The binder covered a largely helical patch on a bacterial type 12 methyltransferase, where a row of arginines lay beside an exposed stretch of leucines and aromatic residues. The starting binder was an 86-residue miniprotein with four helices. All structures and outcomes described here reflect a computer's prediction of the interface, and none was measured at the bench.

Target sequence: MIIHRLIARHLKHRDDAEFYVLQAQDALRWIERQGVAVGPGLRVLDLGCGHGQFGGQFVARGCEVTFGDAVNILHDEFRSQRFVEVNLDTDDYAKLGQQDLVICSNVLEHLAKPRQFLEQAATLLRPGGHLYLSWTNWLSPWGGHDFSPFHYLGARRGVRLWSRLTGRTSDHTVFVNLFPTYIGQVLGWVRELPDLEVRRVAPRYYPEFAFLMKLPLLREFLAWNCALLLVRR

Starting binder sequence: QSPIEQLFDKLFALLQVGEDDDDEKIDKAVDAVADFYLKNLPNGLSDLELAYAISLAVAQDAKDDGDDAYAFGKEVVAAEYYLGEQ

Backbone model:
């Protein structure tokens, strides 16, 4: 019942800036429920920050926030915060450690080298620090972003059909700036990384159904967006 | 044969053209689907019915390749789209 309402809501509210703020607020509350003390004294790095909506929630809680992205497009209200230009696929950004929390929301599926990112992200954390990740799962109804659900037909067949039907050109090109990303794959990489441990994994939009993440094949289709909280050993 | 069944057949035929085939073969199959869909759009196919047909065609293609687990996953997605019509 809830799942079909979320599908309809996504069809109507894609690209709604207010929706992104609500997602960020929900994610912050979810992080707090896992035991992270969000407030003054917490050092936060927002990687792939975009306009700063996610990191901005932590600014509002009195955290010390640094924003990182390839291009500074922060909303004006966040431009007084530290900004660092960083390319997550090519740069050595380990010098940005020692963070209490690194947040990286809806970035992972856009990285050409996501495993290398995870390895470097571990170095950004103090021991006992947390890494929050979220991404849209490729096999979910929204894995193709603006050309969903045509992504199920493949990167060439699907995108071309979508373009032919809509007269539009996608902002995303598969294997250039959008890479099929799977929950099982990411969890497998983390299992092989000695410095990171999974604290919690859940469907971002319905975290009360975290038991779905124990279902290897079904989680890929049912968790539209995966929220993953990691801790540095 | 209903419009959604014909759409399914054309989507399934598109899936038989490989992602690594030349552009002419891909574009021809894409145009066959698009021309049919656009010609029959006034007959009441919704965006969710299109998503449903895509999911079922991919599921059938996966079954034909022996990937029953992936096919089952796509059938679950098809059910999600179907329920979303309500």
């Amino acid at each position: 019942m809830i799942i079909h309402r979320l599908i309809a809501r996504h069809l109507k509210h894609r690209d709604d800036a207010e929706f992104y703020v609500l997602q960020a607020q929900d994610a912050l509350r979810w992080i707090e429920r896992q035991g992270v003390a969000v407030g003054p004294g917490l050092r936060v790095l927002d990687l792939g920050c975009g306009h700063g909506q996610f990191g901005g929630q932590f600014v509002a809680r009195g955290c010390e926030v640094t924003f990182g992205d390839a291009v500074n497009i922060l909303h004006d209200e966040f431009r007084s915060q530290r900004f660092v230009e960083v390319n997550l696929d090519t740069d050595d950004y380990a010098k940005l450690g020692q963070q209490d929390l690194v947040i990286c929301s809806n970035v992972l599926e856009h990285l050409a080298k996501p495993r290398q990112f995870l390895e470097q992200a571990a170095t950004l954390l103090r021991p006992g620090g947390h890494l929050y990740l979220s991404w849209t799962n490729w096999l979910s109804p929204w894995g193709g972003h603006d050309f969903s659900p045509f992504h199920y037909l493949g990167a060439r067949r699907g995108v071309r059909l979508w373009s032919r039907l809509t007269g539009r050109t996608s902002d995303h090109t598969v294997f250039v700036n959008l890479f099929p990303t799977y929950i099982g794959q990411v969890l497998g990489w983390v299992r092989e990384l000695p410095d990171l441990e999974v604290r919690r994994v859940a469907p971002r939009y319905y975290p009360e159904f975290a038991f779905l993440m124990k279902l290897p094949l079904l989680r890929e289709f049912l968790a539209w967006n995966c929220a993953l909280l990691l801790v540095r050993r | 044969q209903s419009p959604i069944e014909q759409l399914f057949d054309k989507l399934f035929a598109l899936l038989q053209v490989g992602e690594d085939d030349d552009d002419e073969k891909i574009d021809k199959a894409v145009d066959a689907v698009a021309d049919f869909y656009l010609k029959n759009l006034p007959n009441g196919l919704s965006d969710l019915e299109l998503a449903y047909a895509i999911s079922l065609a991919v599921a059938q293609d996966a079954k034909d390749d022996g990937d029953d687990a992936y096919a089952f996953g796509k059938e679950v997605v098809a059910a999600e789209y179907y329920l979303g019509e309500q």

In the starting model, binder helix 2 ran along target R156, R160 and R164, forming salt bridges through D23, D27, D31 and D35. The preceding binder loop met target residues G154 to R157, while helices 1, 3 and 4 covered a nonpolar area that included target F150, Y152, L153 and F221. Each design was made from, and compared with, the best sequence so far, called the template. All substitutions were in the binder.

The first design combined V17A with G73M and ranked far lower than the template. Loop residue 17 lost its backbone hydrogen bond to target R157. In helix 4, methionine lay against target F221, which glycine had only grazed, but binder Y70 lost F221 and binder K74 lost target Y152. The added side chain may have crowded its neighbors, although the two substitutions were not tested separately.

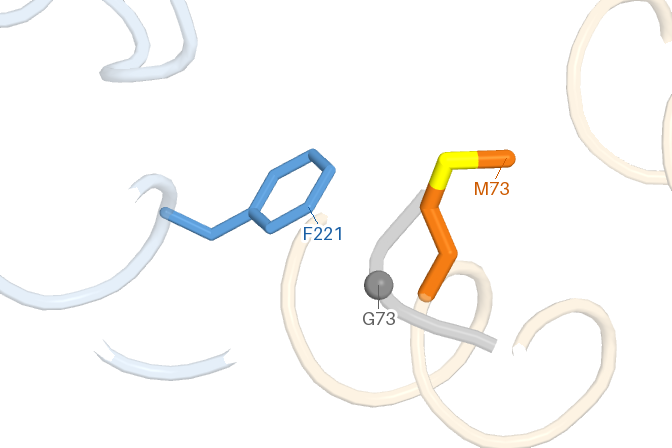
G73M beside target F221, with the old side chain in gray, the new one in orange and target residues in blue. Only one of the repeated predictions is pictured each time, with dashes for its possible hydrogen bonds; a bond that most other predictions lack is treated as absent in the text.

E19W was predicted to weaken binding greatly. The loop glutamate had accepted hydrogen bonds from the backbone of target A155, R156 and R157 and formed a salt bridge with R157. Tryptophan kept only a main-chain hydrogen bond to R156, and the binder shifted, pulling its Y70 away from target L139 and F221. The large, rigid ring was probably hard to accommodate at the start of the target helix.

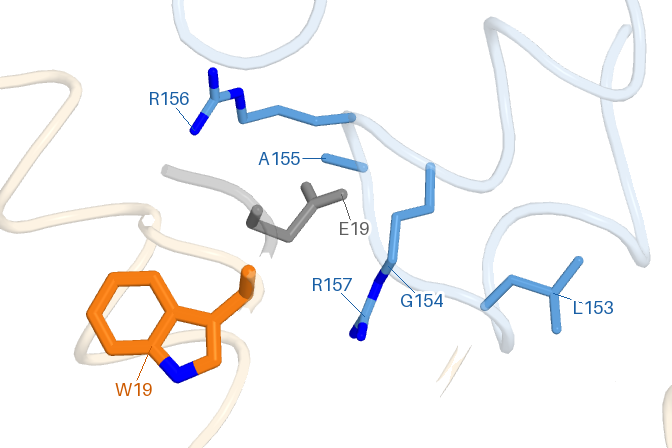
E19W with target residues L153 to R157.

A design carrying I26E and L38Y, both in helix 2, was expected to be a much weaker binder. Isoleucine had rested against target R156, R157 and R160. Glutamate gained a salt bridge to R156 but lost R160, while tyrosine kept the contact with target L165 and added hydrogen bonds to the backbone of R164 and L165. Meanwhile, binder L15 and E19 lost hydrogen bonds to the target backbone or arginine cluster. The new polar contacts apparently did not make up for this disturbance, and the template was kept.

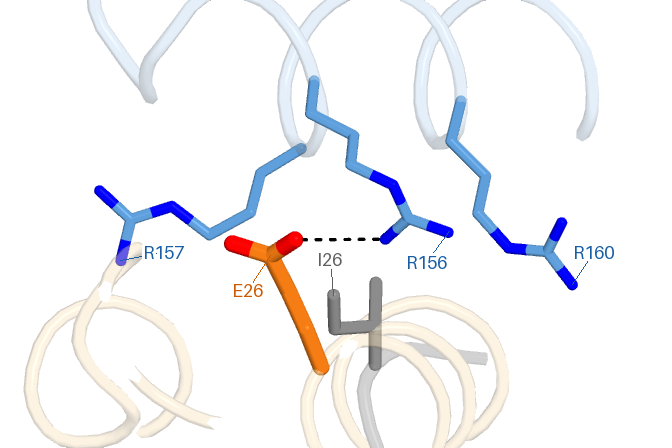
I26E among target R156, R157 and R160.

Pairing I26F with L83M also gave a far lower rank. Phenylalanine touched the same arginines as isoleucine, and position 83, near the end of helix 4, remained marginal to the interface. The binder nevertheless moved, and its A51, V58 and Y70 lost target P149, Y152 and F221, respectively. A rigid ring at position 26 may have forced the shift, but the local contacts did not establish a cause.

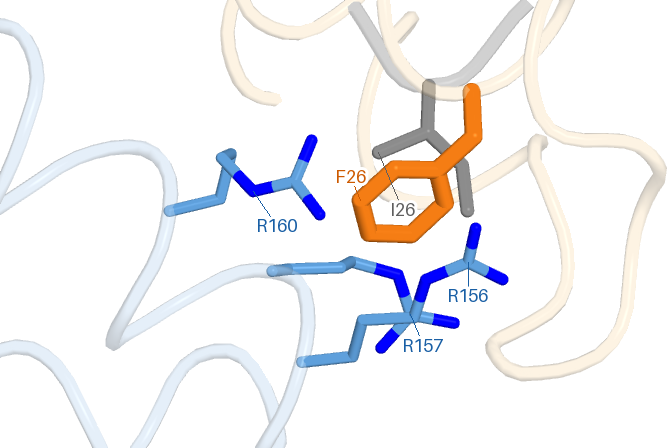
I26F with target R156, R157 and R160.

Together, G73F and V77F were expected to hurt binding. Both helix 4 phenylalanines reached target Y152 and F221, which valine at position 77 had already contacted. Binder Y70 lost target L139 and F221, and binder K74 lost Y152. The rings therefore seemed to displace existing packing more than they added to it.

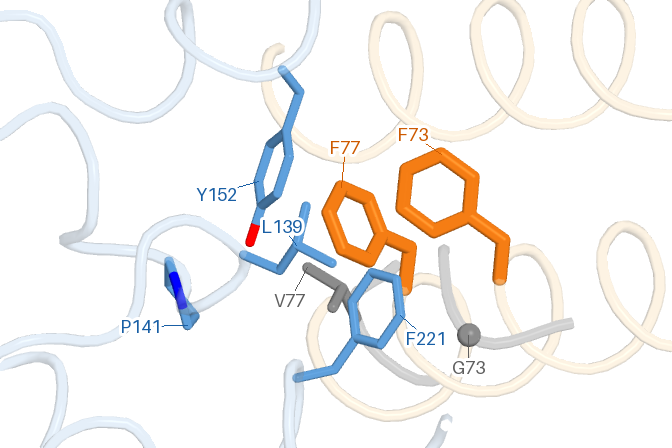
V77F and G73F near target L139, P141, Y152 and F221.

The conservative pair D22E and E80D left the ranking essentially unchanged. Loop residue 22 only brushed target R156 in either form. In helix 4, the shorter acid at position 80 exchanged contact with target I3 for packing and hydrogen bonds with target H4. These bonds brought no evident net benefit, and neither substitution was retained.

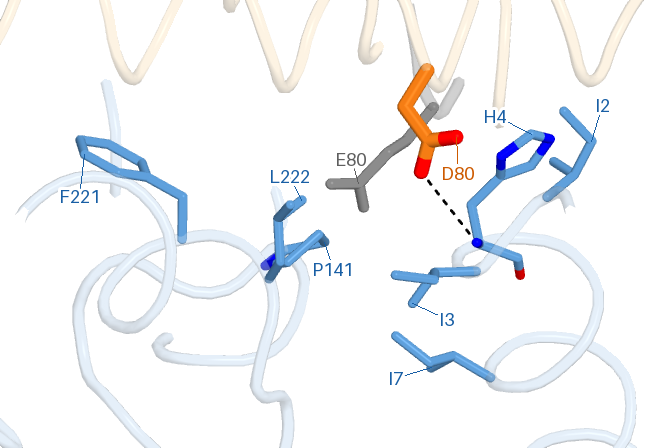
E80D with nearby target residues, including I3, H4, I7 and L222.

With L14I and G73F, the binder was predicted to bind more weakly. Isoleucine in helix 1 preserved the contact with target R157, and phenylalanine again met target F221. The binder shifted, however, separating its L38 from target L165 and its Y70 from target L139 and F221. Every design that enlarged G73 had now cost the contact between Y70 and F221, suggesting a need for space there, although G73 was never changed alone.

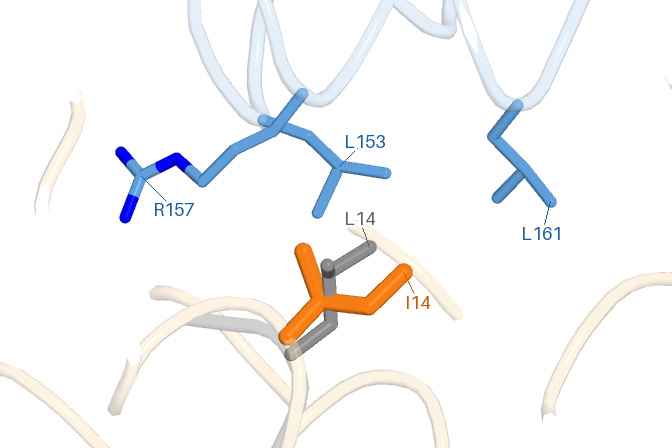
L14I beside target L153, R157 and L161.

L15G combined with I54H ranked far below the template. No reliable binding arrangement emerged, so new contacts could not be assigned. In the template, L15 in helix 1 and I54 in helix 3 both covered target L153, and I54 also met target F150. Removing one side chain and making the other polar plausibly disrupted this hydrophobic center, and glycine may also have loosened helix 1.

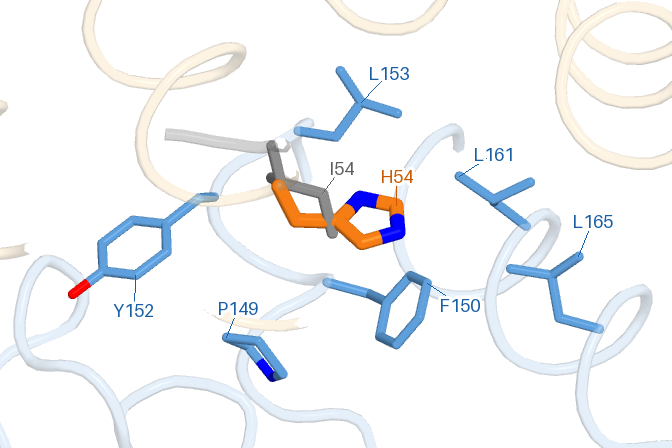
I54H among target residues including P149, F150, Y152 and L153.

The single substitution K74M was predicted to strengthen binding. This helix 4 position lay against target Y152 and F221 both before and after the change. Methionine has a reach similar to that of lysine but no charge, so it probably suited the aromatic surface by avoiding the cost of partly burying an ammonium group. This design became the template.

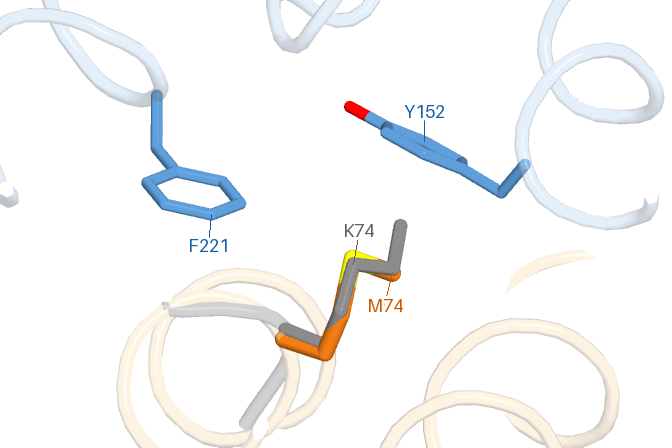
K74M against target Y152 and F221.

Adding L15I and E19K was expected to make little difference. Isoleucine retained the contact with target L153 and the backbone hydrogen bond to target R157. Lysine lost the whole glutamate network and had no persistent target partner, while binder V30 and A34 gained contacts with target R164 and L165, respectively. The network thus appeared dispensable in this setting, and the earlier tryptophan result more likely reflected bulk than lost bonds. The template was unchanged.

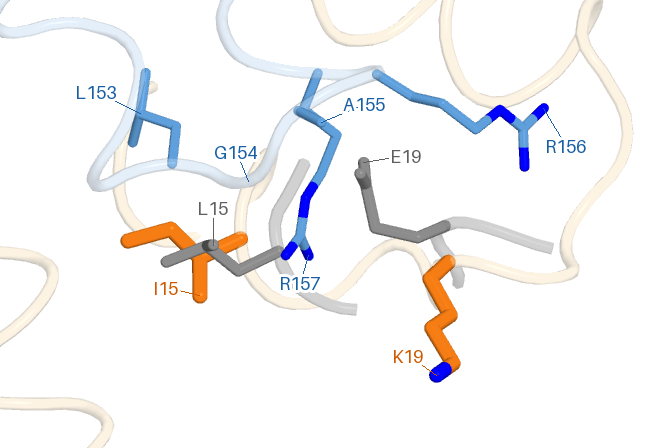
E19K and L15I with target residues L153 to R157.

The design with Y37H and L48R ranked about level with the template. Histidine in helix 2 lay against target L165 as tyrosine had, suggesting that a smaller ring sufficed. Position 48 in helix 3 had no lasting target contact in either the template or the variant. Neither substitution was carried forward.

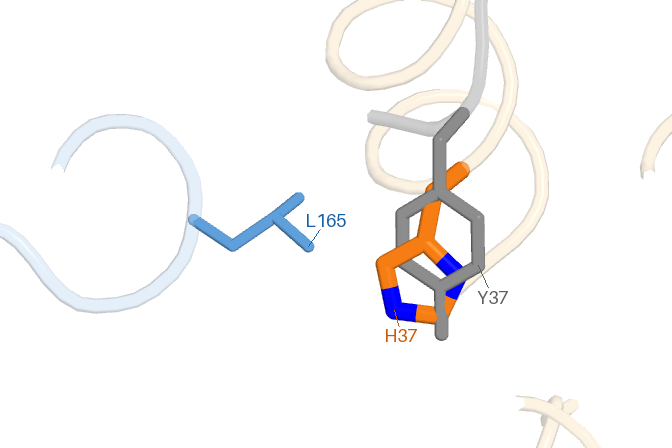
Y37H next to target L165.

Introducing M74D and V77Y was predicted to weaken binding. Both positions lost their contacts with target Y152 and F221, and the binder moved, also giving up contacts with target P149, L139 and L217. A short, charged aspartate is a poor match for an aromatic surface, and tyrosine may have been too large for the space valine had filled. Either could have driven the loss.

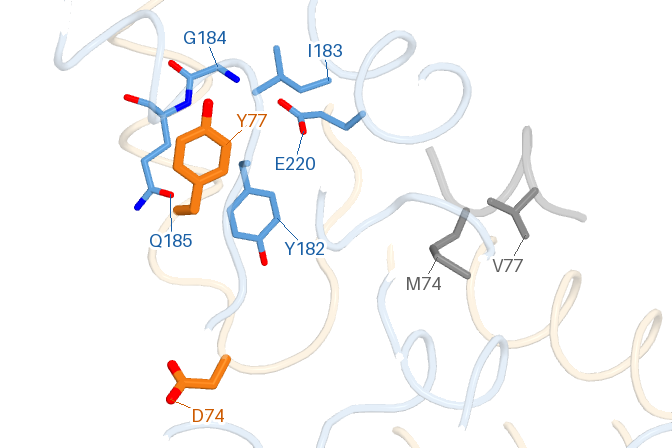
V77Y and M74D, with the old binder laid onto the new pose, shown with target Y182 to Q185 and E220.

E19D alone had no appreciable effect on the ranking. Aspartate reproduced the hydrogen bonds to the backbone of target A155 to R157 and the salt bridge to R157. The loop evidently accommodated an acid one carbon shorter, and glutamate stayed in the template.

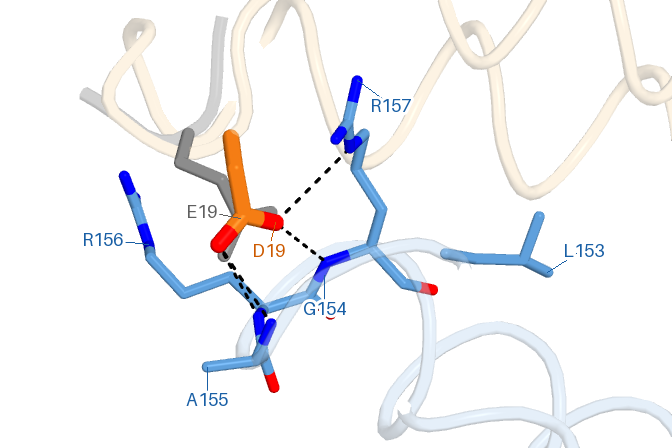
E19D beside target residues L153 to R157.

A design with D47E and L83E was expected to be a stronger binder. Position 47 in helix 3 made no stable target contact in either form, and the new glutamate at position 83 only skimmed target I3. Elsewhere, binder D23, V30 and A34 gained packing against target R160, R164 and L165, respectively, while binder I26 lost R160 and A51 lost target P149. These small rearrangements did not clearly explain the gain. Both substitutions entered the template.

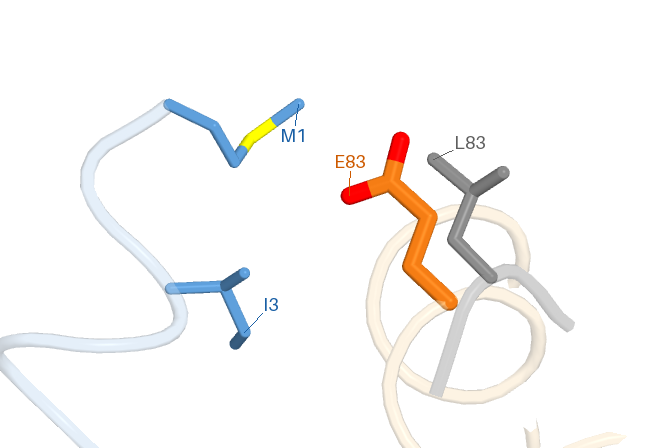
L83E near target M1 and I3.

E80L together with G84A was expected to help further. Position 80 gave up its contact with target I3 and came only lightly against target L222, and position 84 stayed clear of the target. The contacts offered little explanation. Removing a charge near nonpolar target residues, or stabilizing the end of helix 4 by replacing glycine with alanine, could have contributed. The pair was carried forward.

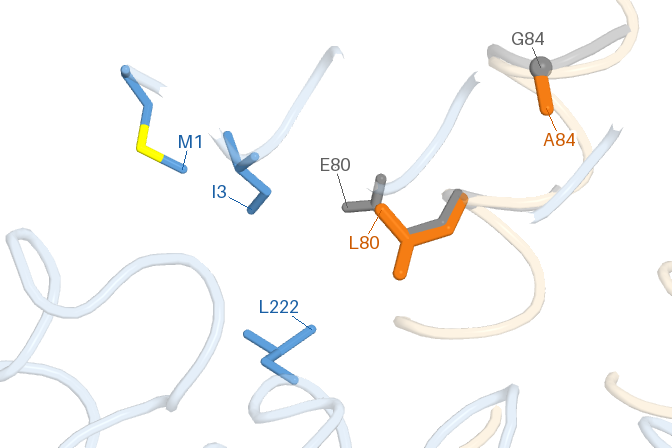
E80L and G84A with target M1, I3 and L222.

Combining D21A and I26R produced about the same rank as this template. Binder residues 21 and 19 lost their main-chain hydrogen bonds to target R156. Arginine still lay against target R156 and R157, despite bringing a like charge close to R156. Its long, flexible chain may have preserved the packing of isoleucine, which would argue against a strict need for a hydrophobic residue at position 26. The substitutions were not adopted.

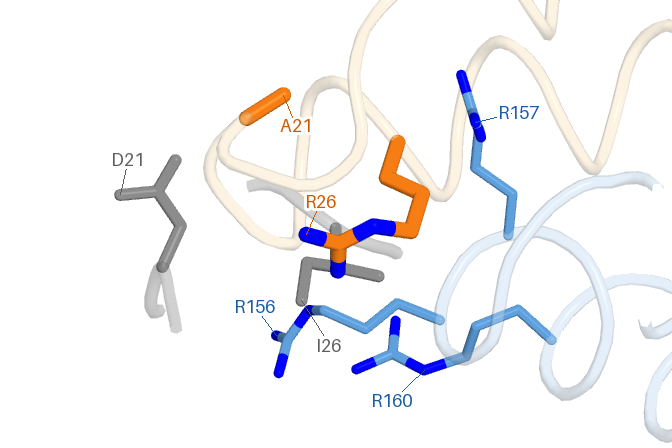
I26R and D21A with target R156, R157 and R160.

The best design overall carried D47E, K74M, E80L, L83E and G84A. It ranked far higher than the starting binder, and its interface was predicted with confidence.

Final binder sequence: QSPIEQLFDKLFALLQVGEDDDDEKIDKAVDAVADFYLKNLPNGLSELELAYAISLAVAQDAKDDGDDAYAFGMEVVAALYYEAEQ

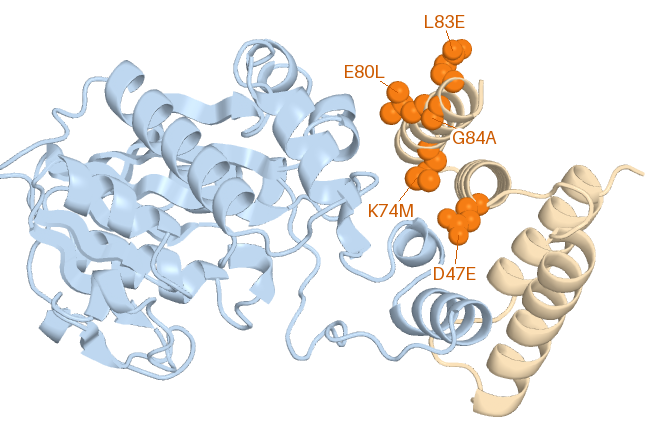
The whole final complex, with the target in pale blue, the binder in pale orange and side chains that differ from the start as orange spheres.

For this target, the predictions favored a binder with an acidic face next to a closely fitted hydrophobic one. Binder D23, D27, D31 and D35 paired with target R156, R160 and R164 in the final model, although they were never varied. Aliphatic residues at binder positions 15 and 54 covered target L153, with either leucine or isoleucine acceptable at 15. Against target Y152 and F221, the preferred arrangement was uncharged methionine at 74, the only gain traced to a single substitution, with valine at 77 and glycine at 73 leaving room for Y70. The other favored changes came in pairs at the edge of the interface or away from it.

The predictions disfavored tryptophan at binder position 19, which otherwise tolerated either acid and, alongside L15I, lysine. On evidence from paired substitutions, they also argued against bulk at 73, aromatic rings at 77, aspartate at 74, glutamate or phenylalanine at 26, and loss of the nonpolar side chains at 15 and 54. Across the series, added contacts were a poor guide to rank, and the favored designs largely preserved the existing fit.